# Fitting a helical minibinder to an SMP-30/gluconolactonase/LRE family protein

Let's begin with the surface our binder covers: a patch of loops, helical stretches and bits of strand, where greasy side chains mingle with polar and charged ones. It belongs to an SMP-30/gluconolactonase/LRE family protein from Eubacteriales, and the sequence shown may be just one domain.

The target: MDNLIFFVPKYEELFLKDASFEKLATGFSFSEGPVWDIAKNCLYFTDFANDIIYKWSKKEGSVPYRTAANRPIGLSLSYDGRIISTESSAHRIAYADEKKSELIVGFYQGKRFNSPNDVVAKSDGSIWFTDPYSTALGAKKELYMDGVYRISQTGEVTLVTGELGRPNGLAFTPDESCLYVNDTNLQQIFKINLFEDGSFGELKLFATLDPSYGDGAPDGMKVDVAGNVWVTGPGGLWVITPDGIPAAVLRTPELVGNFCFGGPENRMLFIAACSSLYAYPVAISGIIPKQKGNDHAKSDL

The starting binder, 71 residues long: NYHLLKHELNFLIFELKYLILKFNEASEEFKKSDDPEKNKELLEKMIELLERMIVVIKEMIKIIKKMIELQ

Everything I say about binding is inferred from computed structures, and none of it has been measured. A script picks the changes, and we compare each design with the running best.

## 1. F14N

We start in the binder's first helix, replacing a phenylalanine with asparagine. The starting design has no reliable placement on the target, so we can't say what F14 touches.

The predicted effect is strongly positive, and this becomes the running best. N14 settles against the target's F30 and F48. Perhaps the larger ring leaves the helix too little room to lie down there.

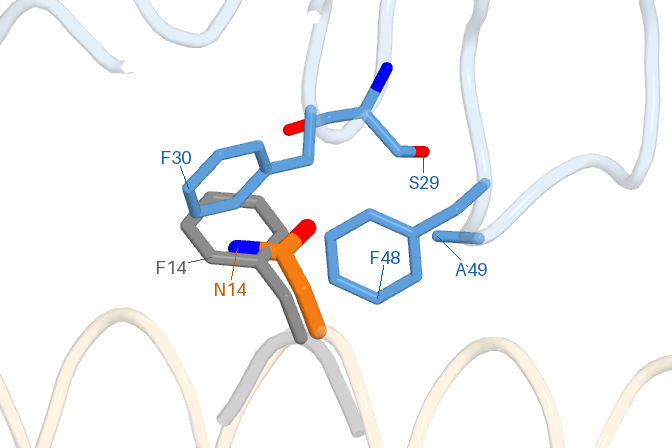
F14N near the target's S29, F30, F48 and A49, with the old side chain gray, the new one orange and target residues blue. Only one of the repeated predictions is pictured each time, with dashes for its possible hydrogen bonds; the text follows the consensus of the predictions, so the two can differ.

## 2. E8V, Y18F and K22V

These changes each remove a polar group. The binder's E8 forms a salt bridge with the target's R166, and its K22 forms one with D51. Its Y18 lies against A49, D51, R71 and S89, hydrogen bonding to that serine.

Predicted affinity is far lower, so we keep the running best. The binder no longer docks convincingly. Losing those polar links together may explain it, but we can't single out one change.

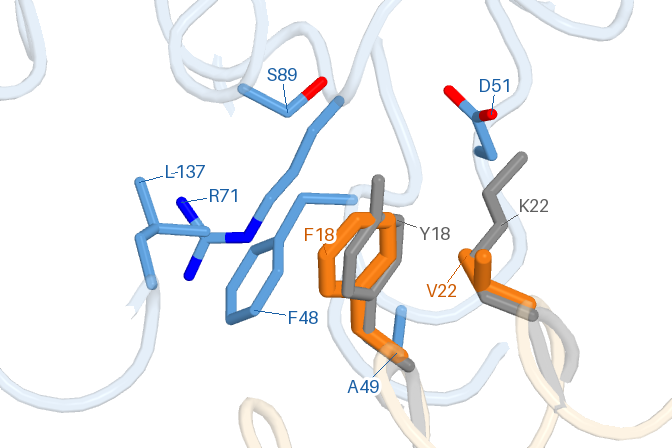
Y18F and K22V laid onto the earlier design's pose, with the target's A49, D51, R71 and S89.

## 3. E15D

Now we shorten an acid by one carbon. The binder's E15 has a salt bridge to the target's R71, a hydrogen bond to S134 and a contact with A136.

Predicted affinity is higher, and D15 joins the running best. It keeps R71 and A136 while giving up S134. The contacts alone don't explain the gain, though a shorter side chain may lose less freedom on forming the bridge.

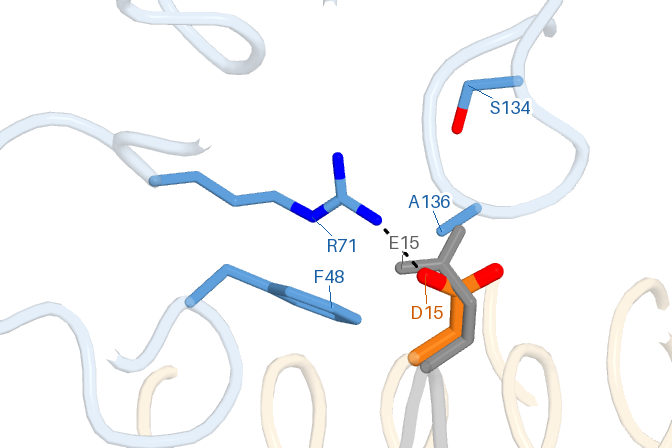
E15D beside the target's F48, R71, S134 and A136.

## 4. H3L, L12T and N14V

In the running best, H3 rests on the target's G214 and D215 and hydrogen bonds to the latter. The binder's L12 touches T135, and its N14 meets F30, F48 and A49.

Together these changes have a large negative predicted effect, and we drop them. L3 only grazes the target, T12 finds no lasting partner, and V14 loses A49. The binder's L4 and V56 also lose contacts, although its R52 gains a backbone hydrogen bond to L137. The helix probably loosens at several points, with no clear single cause.

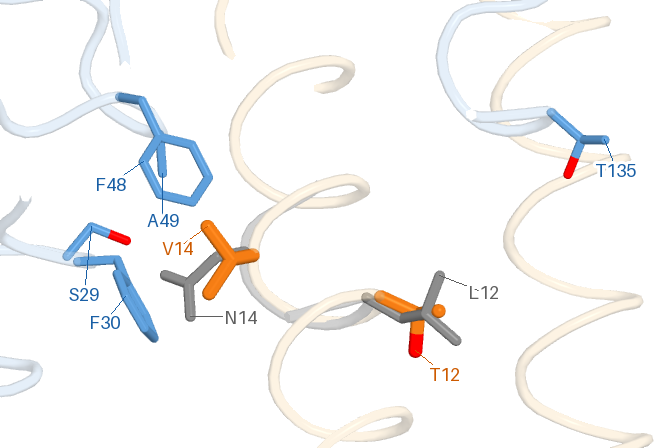
N14V and L12T with the target's F30, F48, A49 and T135.

## 5. F11Q

The binder's F11 sits against the target's aromatic pair, F30 and F48. What happens with glutamine there?

Predicted affinity comes out lower, so F11 stays. Q11 leaves both rings and merely brushes R166, while the binder's N14 loses A49. I infer that this spot prefers a hydrophobic side chain.

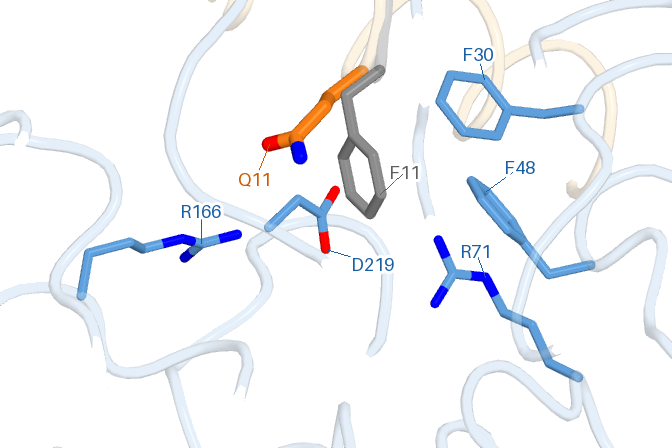
F11Q among the target's F30, F48, R71 and R166.

## 6. Y18M

Here we change the binder's Y18 alone. It lies across the target's A49, D51 and R71, with a hydrogen bond to S89.

The predicted effect is strongly negative, and the running best keeps its tyrosine. With methionine, no dependable binding arrangement emerges. Both the flat ring and its hydroxyl are gone. The earlier design containing F18 also lacks the hydroxyl, which suggests that it matters without proving it.

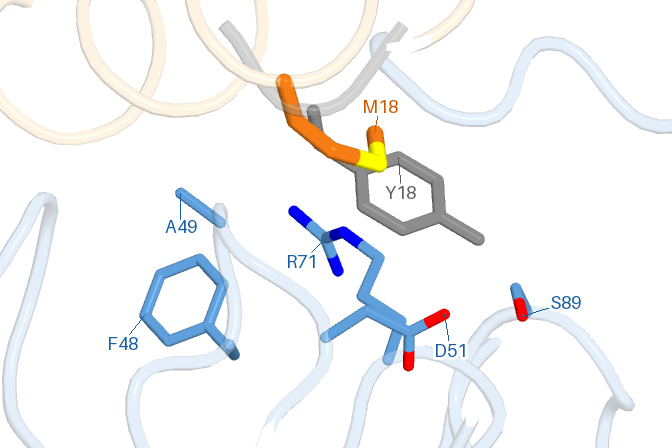
Y18M with the target's A49, D51, R71 and S89.

## 7. V55H

Over in the binder's second helix, we put histidine in place of V55, which only skims the target's T135.

We get lower predicted affinity and keep the valine. Yet H55 makes fuller contact with T135, and the binder's R52 gains a contact and a backbone hydrogen bond with L137. The contacts don't account for this result.

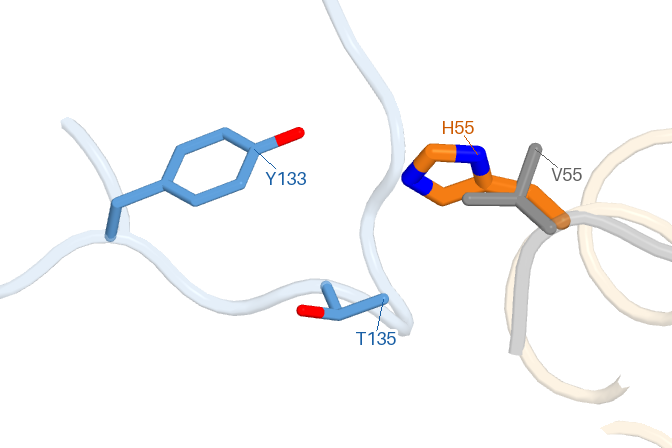
V55H next to the target's Y133 and T135.

## 8. E8L

This change trades the binder's E8, with its salt bridge to the target's R166, for an uncharged leucine.

Predicted affinity is essentially unchanged, and E8 remains. L8 makes only glancing contact with R166 and N185. The bridge therefore looks dispensable, perhaps because water competes well for both charges.

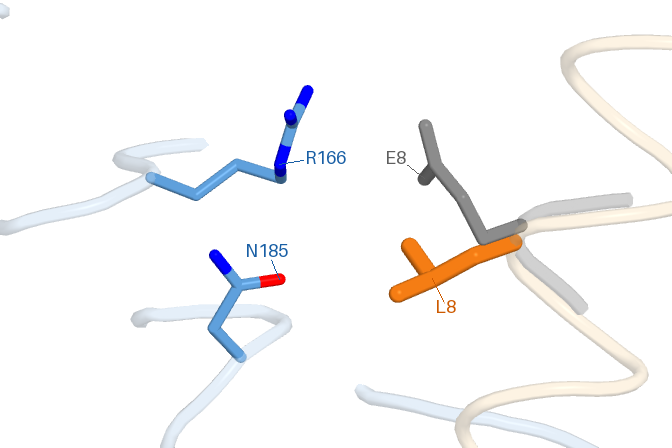
E8L beside the target's R166 and N185.

## 9. L12F, L21F and R52K

Two binder leucines become phenylalanines: L12, which touches the target's T135, and L21, which touches N50. Lysine also replaces the binder's R52, which hydrogen bonds to the T135 backbone and rests on G138 and A139.

Predicted affinity is much lower, and none of these is carried forward. The binder's placement becomes uncertain. The larger rings might crowd the interface, but this design can't separate their effect from the lysine's.

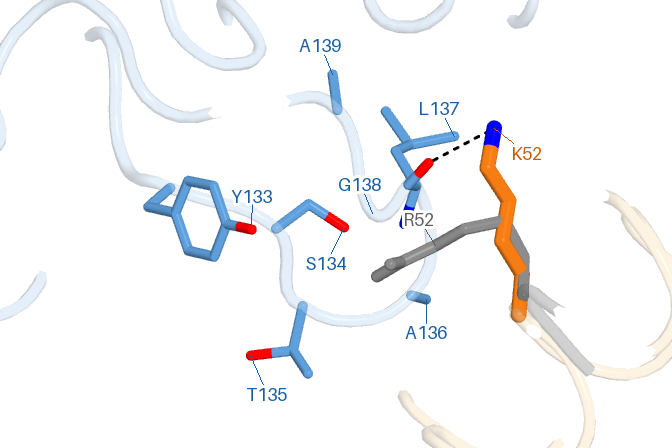
R52K beside the target's residues Y133 through A139.

## 10. H7Y

Next we try tyrosine for the binder's H7, which leans on the target's A217 and L255.

Here the predicted effect is positive, giving us a new running best. Y7 keeps both neighbours, reaches T184 and G216, and hydrogen bonds to D219. The binder's H3 also gains a hydrogen bond to the D215 backbone, and its N14 meets S29. Tyrosine probably fills the space better while offering a hydroxyl to the acid.

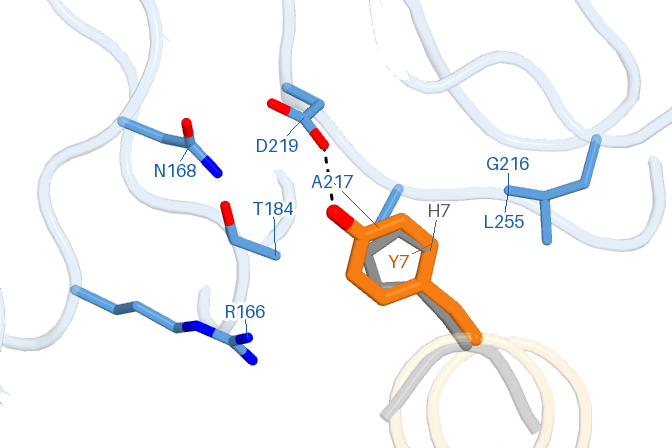
H7Y among the target's T184, G216, A217, D219 and L255.

## 11. L50A

We trim L50, in the binder's second helix, to alanine. The leucine has no persistent contact with the target.

The predicted effect is neutral, so we retain L50. Alanine makes no lasting contact either, as we might expect away from the interface.

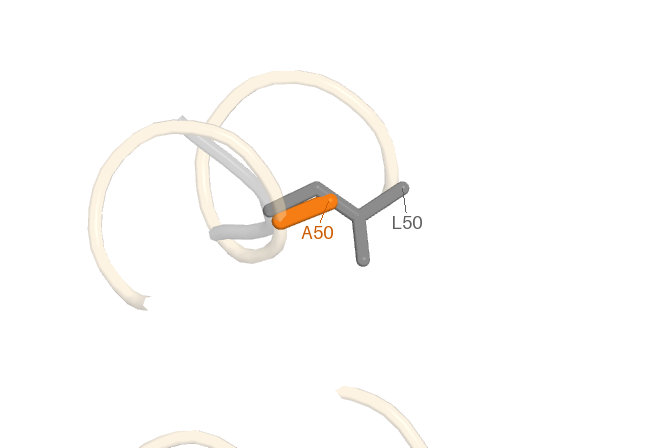
L50A, with no target residue near enough to draw.

## 12. R52N

In the running best, the binder's R52 now lies against the target's L137. We substitute the shorter, uncharged asparagine.

Predicted affinity holds about level, and the running best stands. N52 hydrogen bonds to the backbone of A136, so one modest interaction seems to replace another.

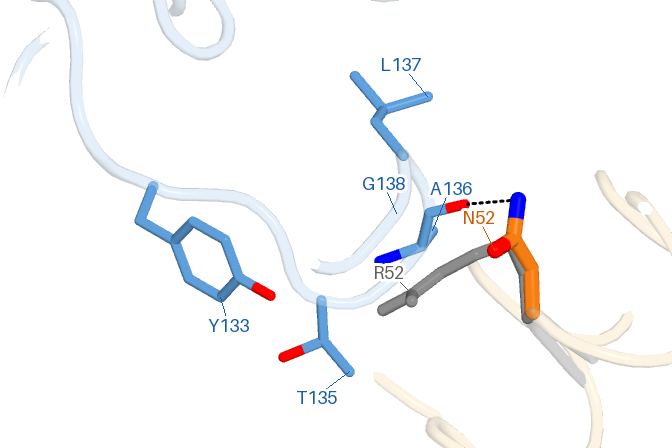
R52N near the target's T135, A136, L137 and G138.

## 13. N10L, F11I and R52N

The binder's N10 is only lightly in touch with the target's F30, L255 and C274. Its F11 meets F30 and F48, and its R52 meets L137.

With these changes, predicted affinity is higher, and all three enter the running best. L10 nestles against F30, L255 and C274, while I11 keeps F30 but loses F48. N52 touches A136 and hydrogen bonds to its backbone, and the binder's K22 loses some contact with D51.

Since R52N alone is neutral, the gain probably comes from the first helix. Leucine suits that greasy patch, but we can't divide the credit between L10 and I11.

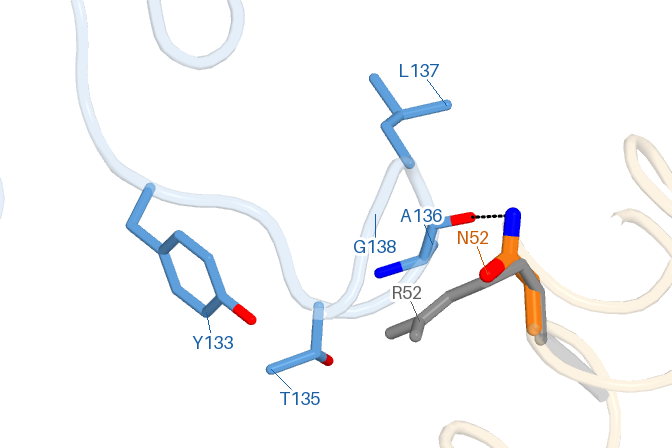
R52N, one of this design's changes, with the target's T135, A136 and L137.

## 14. E8K

Suppose we reverse the charge of the binder's E8, the salt bridge partner of the target's R166.

There is no appreciable change in predicted affinity, and we keep E8. K8 hydrogen bonds to N185 instead, and the binder's K22 regains its contact with D51. As with leucine, losing the bridge appears to cost little.

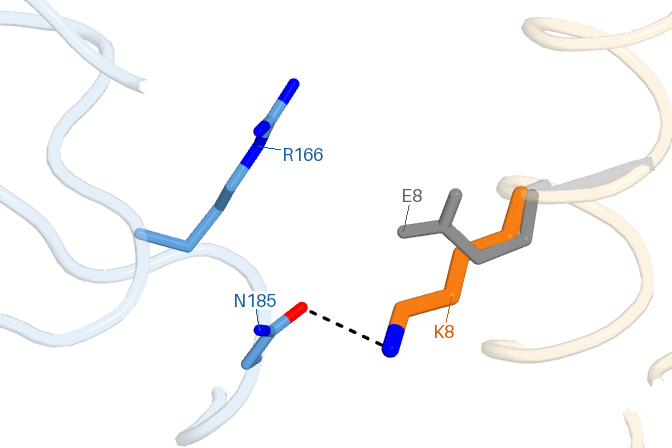
E8K with the target's R166 and N185.

## What this target wants

The overall best is design 13, carrying H7Y, N10L, F11I, F14N, E15D and R52N. Its modelled interface is confident, and its predicted affinity is far higher than the start's.

Its sequence: NYHLLKYELLILINDLKYLILKFNEASEEFKKSDDPEKNKELLEKMIELLENMIVVIKEMIKIIKKMIELQ

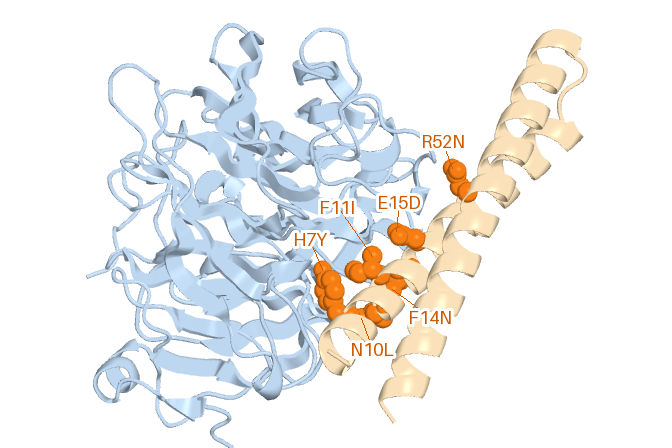
The final complex, with the target pale blue, the binder pale orange and side chains that differ from the start as orange spheres.

The binder's first helix carries most of the interface. At its centre, the predictions favor hydrophobic side chains at 10 and 11 against the target's F30, with a compact asparagine at 14 beside F48 and S29. On either side they favor tyrosines, Y7 reaching the target's D219 and Y18 reaching S89, along with a short acid at 15 facing R71.

Toward the helix ends, H3 and K6 engage the target's D215 and K22 pairs with D51, though none is tested alone. Positions 8, 50 and 52 look more forgiving.

The predictions argue against phenylalanine at 14, glutamine at 11, methionine at 18 and histidine at 55. They also suggest caution about removing several polar contacts together, or adding bulk at both 12 and 21, although that evidence comes only from combined changes.